A nanobody against an Actinomycetota alpha/beta hydrolase-like protein

The target is a KANL3/Tex30 alpha/beta hydrolase-like domain-containing protein from Actinomycetota, possibly a single domain of it.

Target sequence: MATVRASAADLAARLEVDTDRILVGGRSMGGRMCSMAVADGLRVGGLVLVSYPLHPPGRPERLRTEHFRELDVPCLFVTGRRDAFATPAELEREVAAIPGPVTVQIIDGDHSLRRHDDEVADLVVRWLASAFEVVGA

Starting nanobody (VHH): EVQLVESGGGLVQAGGSLRLSCAASGSNISDNFMRWYRQAPGKQRELVASITSDGDTYYVDSVKGRFTISRDNAENTLYLQMNSLKPEDTAVYYCWDNDAFDNFRTYWGQGTQVTVSS

Here is the predicted structure of the unmutated complex.
């Protein structure tokens, strides 16, 4: 978490913008660490969480979502339909507690989402447009 | 082409009840992840309640026990039953819809005003 916060602040300073205009996120454990930093007070414009690992495979009771109730920023979850770390139903239940606007996108893949880079990138771009649609619509 | 239209707002005395409706058209909401949000003057829009595709519900602490989110699949309508209303519940209430299996479709309603007088 400290490393994520330091990196976001460094990027904002180099770009001469406030961190609340920067998206943070990542795949699997990297995304989880970003979400924990945001829950701990890192101000960002939004979270992008690809293949969020809700729990270890086979251990659905070992949830990694305690901090979700603190996520008061726009969040995009992109998760494979066959992800052993998170079924679609499990993901919906856990994100229901997130106070910020949440978008959940299930795509046809597993935890790795191999060969889905272009699809994920497109989803992120469309999500950004949708998140600000109230202004431009 | 999907539209969400909220209704049922109005002026009510503290302690009273209102039932908000969010009628959906252009899409079937029966398996969608849906939420109610509210926005008071000068404040950010905040989550009120969520309902998942399987029907599980979540409520923020400030409304838990007083508000009930539900949906009627035959009427393609989401509801928010609001009981024991307080002046701090005064806000514009918005319906929100996300179809997790049909891409990234997310939609907002136009809002319905709820005013709770003391």
């Amino acid at each position: 978490m400290a490393t994520v916060r330091a990196s976001a602040a460094d990027l904002a300073a180099r770009l001469e913008v406030d961190t609340d205009r920067i998206l943070v996120g990542g795949r699997s454990m990297g995304g989880r660490m970003c979400s924990m930093a945001v829950a701990d007070g890192l101000r960002v414009g939004g979270l992008v969480l690809v293949s969020y690992p809700l729990h270890p495979p086979g251990r659905p009771e070992r949830l990694r979502t305690e901090h979700f109730r603190e996520l008061d920023v726009p969040c995009l979850f992109v998760t494979g339909r066959r992800d052993a770390f998170a079924t679609p139903a499990e993901l919906e239940r856990e994100v229901a507690a997130i106070p910020g606007p949440v978008t959940v996108q299930i795509i046809d893949g597993d935890h790795s989402l191999r060969r889905h880079d272009d699809e994920v990138a497109d989803l992120v771009v469309r999500w950004l447009a949708s998140a600000f649609e109230v202004v431009g619509a | 082409e999907v539209q969400l239209v909220e209704s049922g707002g109005g002026l009510v005395q503290a302690g009273g009840s209102l039932r908000l409706s969010c009628a959906a058209s252009g899409s079937n909401i029966s398996d969608n992840f849906m939420r109610w949000y509210r926005q008071a003057p000068g404040k950010q829009r905040e989550l009120v309640a969520s309902i998942t595709s399987d029907g599980d519900t979540y409520y923020v602490d400030s409304v838990k026990g007083r508000f009930t989110i539900s949906r009627d699949n035959a009427e393609n309508t989401l509801y928010l039953q609001m009981n024991s209303l307080k002046p701090e519940d005064t806000a514009v209430y918005y319906c929100w819809d996300n179809d997790a299996f049909d891409n990234f479709r997310t939609y907002w309603g136009q809002g319905t005003q709820v005013t709770v007088s003391s």

All structures and changes in binding described here are computed predictions, with no measurement to confirm them. Numbering is sequential along each chain and follows no antibody scheme. Target residues are always labelled as such; all others belong to the binder.

The starting design sits across a target helix, the following loop and a strand. In CDR1, Phe33 rests against target Val95, Ala96, Val102 and Val104, while Arg35 hydrogen-bonds to the backbone of target Ala96, Ile98 and Gly100. CDR2 covers the helix: Thr52 and Ser53 meet target Glu92, Asp56 forms a salt bridge with target Arg93, and Ser50 and Tyr58 contact target Ala96. Framework Leu47 touches target Pro99. CDR3 follows the strand, with Trp96 on target Val102, Asn98 bonded to the backbone of target Val104, and Phe104 against target Gln105 and Leu123.

Trial 1. Asn98His is predicted to impair binding. Asparagine hydrogen-bonds to the backbone of target Val104, and a bulkier ring may be harder to fit there in this design. The variant has no reliable placement, so contacts cannot confirm this. The starting sequence remains the working design.

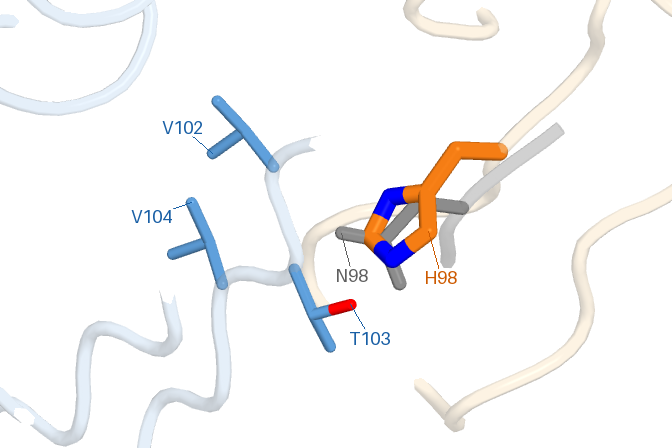
Asn98His beside target Val102, Thr103 and Val104, with the old side chain gray, the new one orange and target residues blue. The close-ups each come from a single predicted structure, whose polar contacts are dashed; the description keeps to bonds found in a majority of the models.

Trial 2. Phe33Lys ranks lower and is dropped. Phenylalanine covers the target's valine and alanine patch, whereas the lysine variant cannot be positioned with confidence. A charged, flexible chain is probably a poor substitute for a ring on this nonpolar surface.

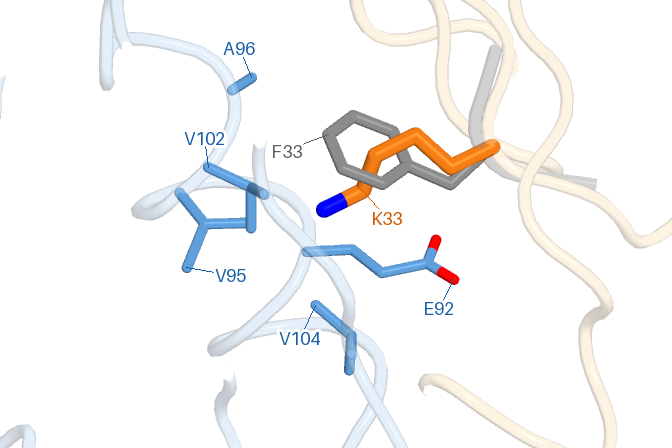
Phe33Lys laid onto the earlier design's pose, with target Glu92, Val95, Ala96, Val102 and Val104.

Trial 3. With Phe101Tyr, predicted binding is improved. In CDR3, the old ring only grazes target Ile106, and the new one only grazes target Gln105. Elsewhere, Phe104 gains contact with target Trp127 and Asp56 loses its salt bridge to target Arg93. These shifts do not clearly explain the gain. Tyr101 enters the working design.

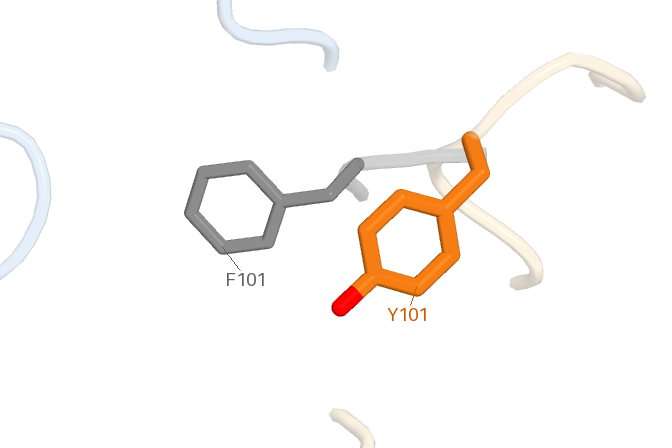
Phe101Tyr, with the old binder laid onto the new pose.

Trial 4. Ala100Ile is predicted to be beneficial and is kept. Alanine touches target Val104 and makes a backbone hydrogen bond to target Gln105. Isoleucine reaches target Glu92, Val104 and Ile106, and its backbone bonds to that of target Ile106. The larger, branched side chain plausibly fills space between helix and strand, steadying CDR3 along the strand.

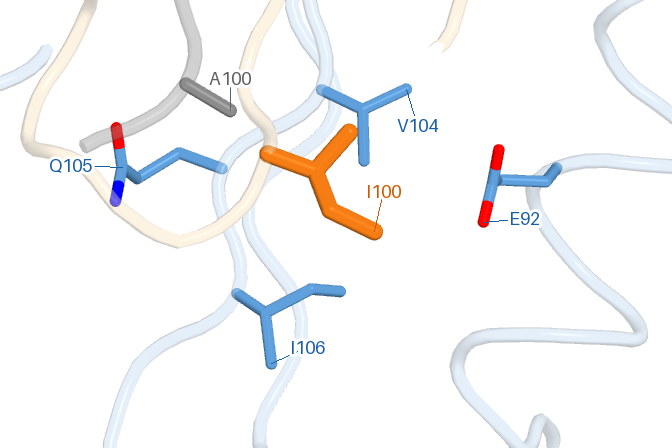
Ala100Ile with target Glu92, Val104, Gln105 and Ile106.

Trial 5. Arg35His is predicted to be severely damaging. In the working design, arginine bonds to the backbone of target Val95, Ala96, Ile98 and Gly100 and lies against target Val102. No dependable pose emerges with histidine, which probably lacks the reach and the hydrogen-bond donors to serve the carbonyls at the helix end. Arg35 stays.

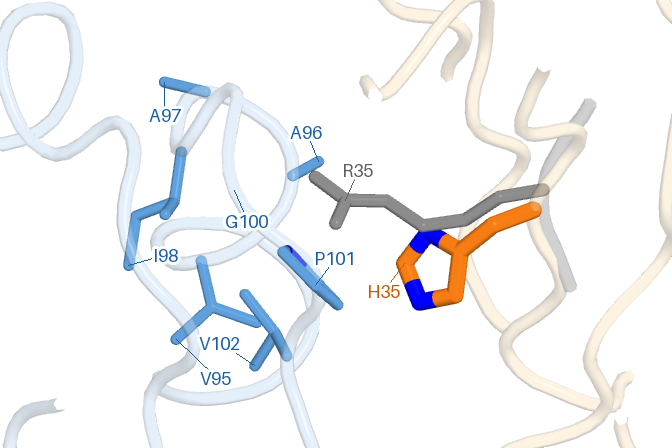
Arg35His with the target segment from Val95 to Val102.

Trial 6. Asn98His, now made alongside Ile100 and Tyr101, leaves predicted binding essentially unchanged. Histidine preserves the hydrogen bond to the backbone of target Val104 and leans on target Thr103 and Val104. Phe33 gains contact with target Glu92, while Arg35 loses target Val102 and Trp108 loses target Val134. The contrast with trial 1 suggests that a better-anchored CDR3 can absorb the change: a mutation's effect depends on its background. The working design retains Asn98.

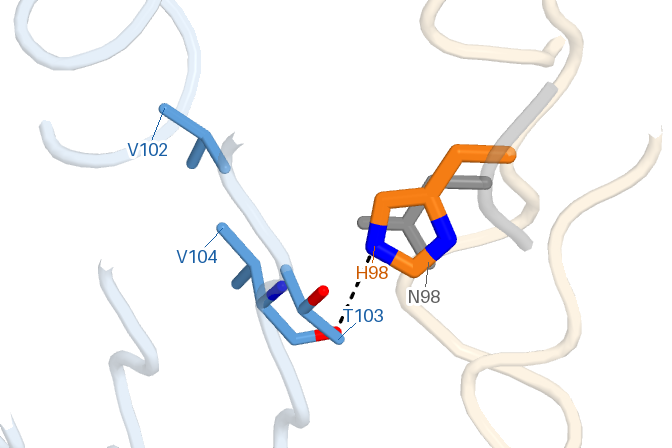
Asn98His with target Val102, Thr103 and Val104.

Trial 7. Thr52Ile ranks higher and is carried forward. Threonine contacts target Glu92, and isoleucine extends that contact to target Arg93. Both target residues have hydrocarbon stems beneath their charged tips, which likely suit a nonpolar neighbour.

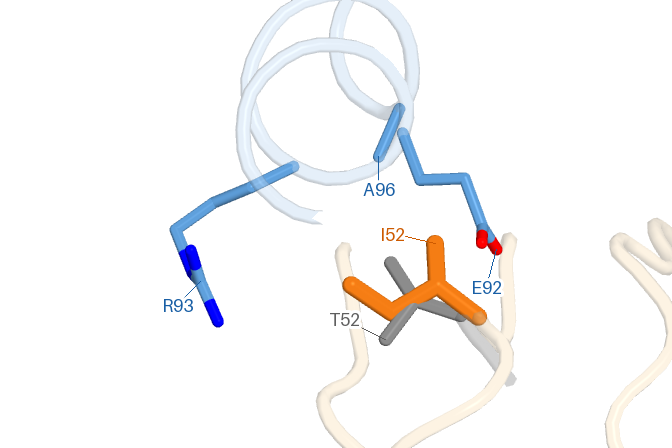
Thr52Ile with target Glu92, Arg93 and Ala96.

Trial 8. Asp31Asn is predicted to be neutral. Neither residue at this CDR1 position holds a lasting contact with the target, consistent with the charge mattering little. Arg35, Tyr37 and Trp96 lose contact with target Val102, Pro101 and Thr103, respectively, at no evident cost. The mutation is not adopted in this trial.

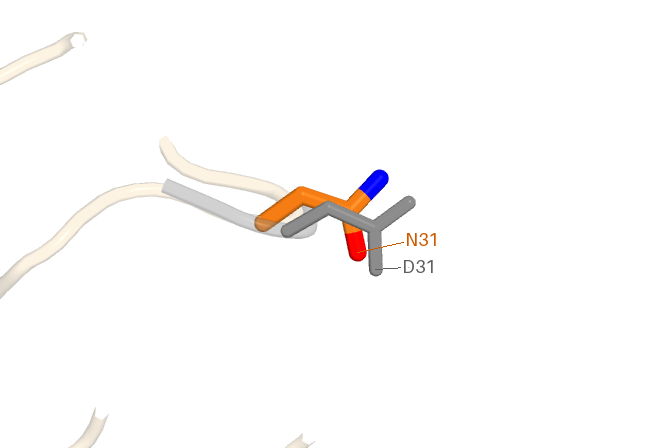
Asp31Asn, with no target residue near enough to draw.

Trial 9. Ser53Asn and Ile100Asn together greatly reduce predicted binding. Ser53 hydrogen-bonds to target Glu92 through both backbone and side chain, and Ile100 lies against target Glu92, Val104 and Ile106. The variant's placement is uncertain. Asparagine may crowd the first site or be too polar for the second, but the effects cannot be separated. Both mutations are discarded.

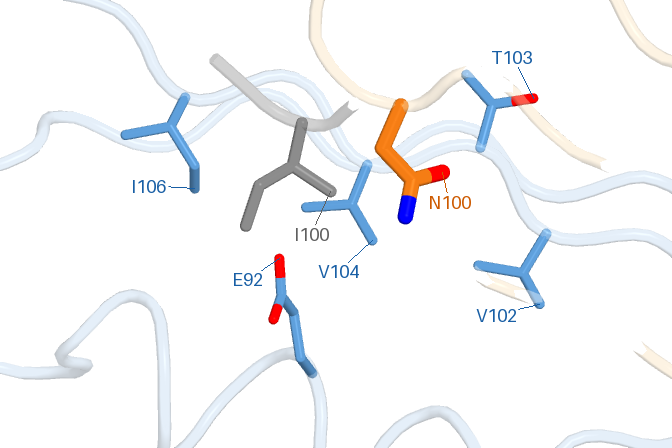
Ile100Asn with target Glu92, Val102, Thr103, Val104 and Ile106.

Trial 10. The pair Arg35Asp and Ser53Lys ranks far lower and is set aside. No trustworthy complex is obtained. Aspartate cannot replace arginine's donors to the target backbone, and lysine may disrupt serine's close fit with target Glu92 despite its complementary charge. Trial 5 suggests that losing Arg35 could suffice, although neither mutation is isolated here.

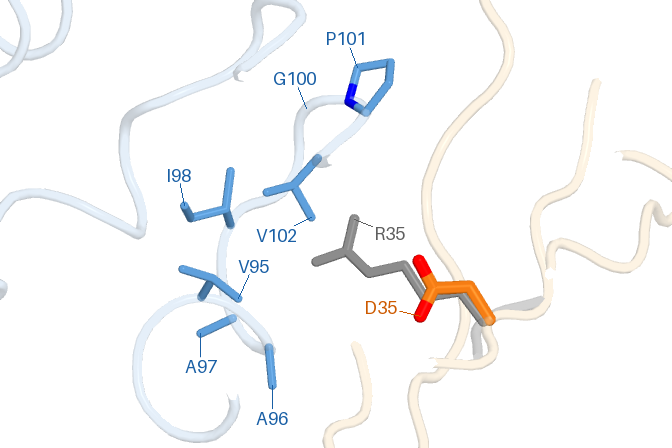
Arg35Asp laid onto the earlier design's pose, with the target segment from Val95 to Val102.

Trial 11. Tyr58Val is predicted to be tolerated, ranking about level with the working design. Valine touches target Ala96 and Ala97 just as tyrosine does, so a modest nonpolar surface seems enough for these small residues. Tyr58 is retained.

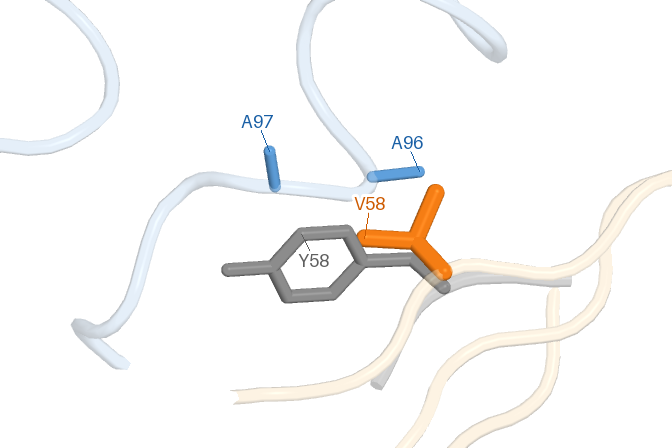
Tyr58Val with target Ala96 and Ala97.

Trial 12. Ile52Lys is predicted to be strongly deleterious. Isoleucine lies along target Glu92 and Arg93, while the lysine variant finds no convincing position. Although lysine could in principle pair with the glutamate, it may be repelled by the arginine, and it lacks the compact branching shared by threonine and isoleucine. Ile52 stays.

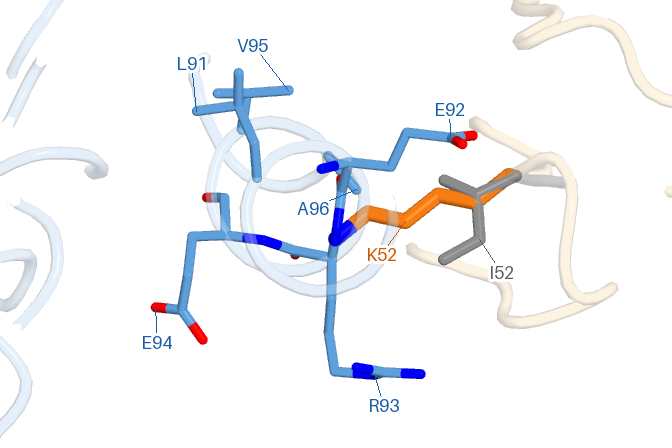
Ile52Lys laid onto the earlier design's pose, with the target segment from Leu91 to Ala96.

Trial 13. With Ile100Glu, predicted binding is sharply reduced. The variant cannot be placed reliably, but isoleucine's contacts suggest a reason: glutamate would bring a negative charge against nonpolar target Val104 and Ile106, close to the like charge of target Glu92. The working design keeps Ile100.

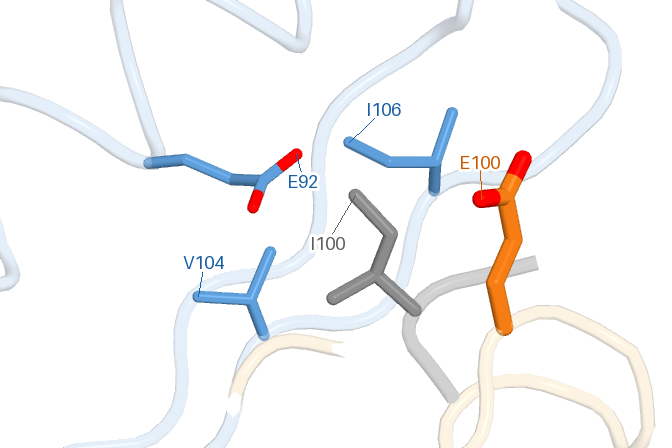
Ile100Glu laid onto the earlier design's pose, with target Glu92, Val104 and Ile106.

Trial 14. Asp102Ser leaves predicted binding about the same and is not adopted. Aspartate in CDR3 merely brushes target Gln105, whereas serine makes a backbone hydrogen bond to it. A new hydrogen bond need not bring a net gain, perhaps because it replaces one with water.

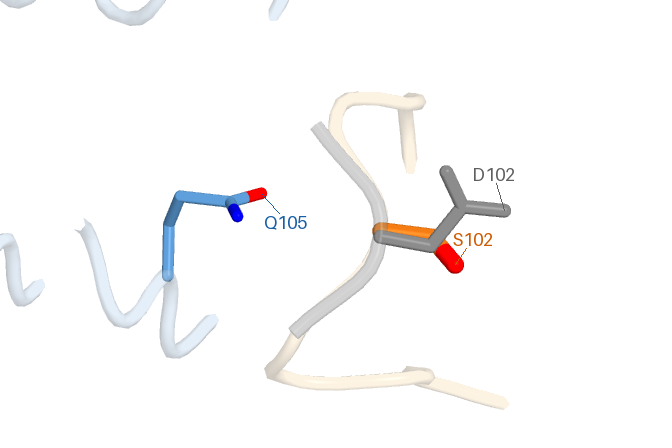
Asp102Ser with target Gln105.

Trial 15. Combining Asp31Asn with Arg105Tyr is predicted to be advantageous, and both are kept. Position 31 still makes no steady contact. Arg105 in CDR3 skims target Gln105, Tyr105 has no persistent partner, and Phe104 loses contact with target Thr103 and Ser130, so the contacts do not explain the gain. Asp31Asn alone is neutral on this same working design in trial 8, which points to Arg105Tyr, either by itself or in concert with Asn31.

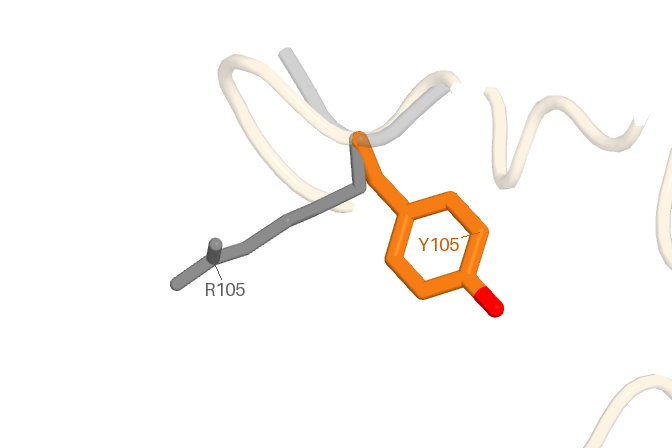
Arg105Tyr, with no target residue near enough to draw.

The best design overall carries Asp31Asn, Thr52Ile, Ala100Ile, Phe101Tyr and Arg105Tyr. It ranks far higher than the start, and its interface is predicted with confidence.

Final sequence: EVQLVESGGGLVQAGGSLRLSCAASGSNISNNFMRWYRQAPGKQRELVASIISDGDTYYVDSVKGRFTISRDNAENTLYLQMNSLKPEDTAVYYCWDNDIYDNFYTYWGQGTQVTVSS

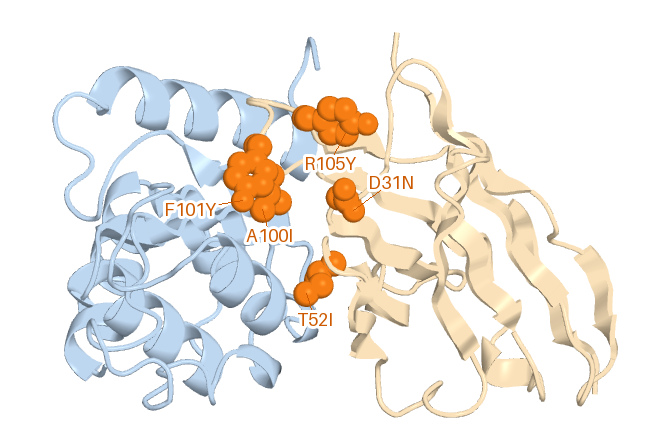
The final complex, with the target pale blue, the binder pale orange and the side chains that differ from the start as orange spheres.

The predictions favor a binder that covers the target's nonpolar patch and hydrogen-bonds to the backbone around it. At the centre, they favor a long hydrogen-bond donor, Arg35, at the helix end, an aromatic Phe33 over the valines, and a branched, nonpolar Ile100 against target Val104 and Ile106. Asn98 and the backbones of Ile100 and Phe104 supply hydrogen bonds along the strand.

On the helix, the favored design sets nonpolar Ile52 against target Glu92 and Arg93, with small, polar Ser53 bonded to the glutamate and acidic Asp54 and Asp56 paired with the arginine. Tyrosine is preferred to phenylalanine at binder position 101, where the final model shows it against target Arg81, Pro88 and Ile106. Tyr105 with Asn31 is also favored, for no clear structural reason. Binder positions 58 and 102 accept valine and serine, respectively, while histidine at 98 depends on the background. The predictions argue against replacing Arg35, placing lysine at binder position 33 or 52, or placing an acid at binder position 100.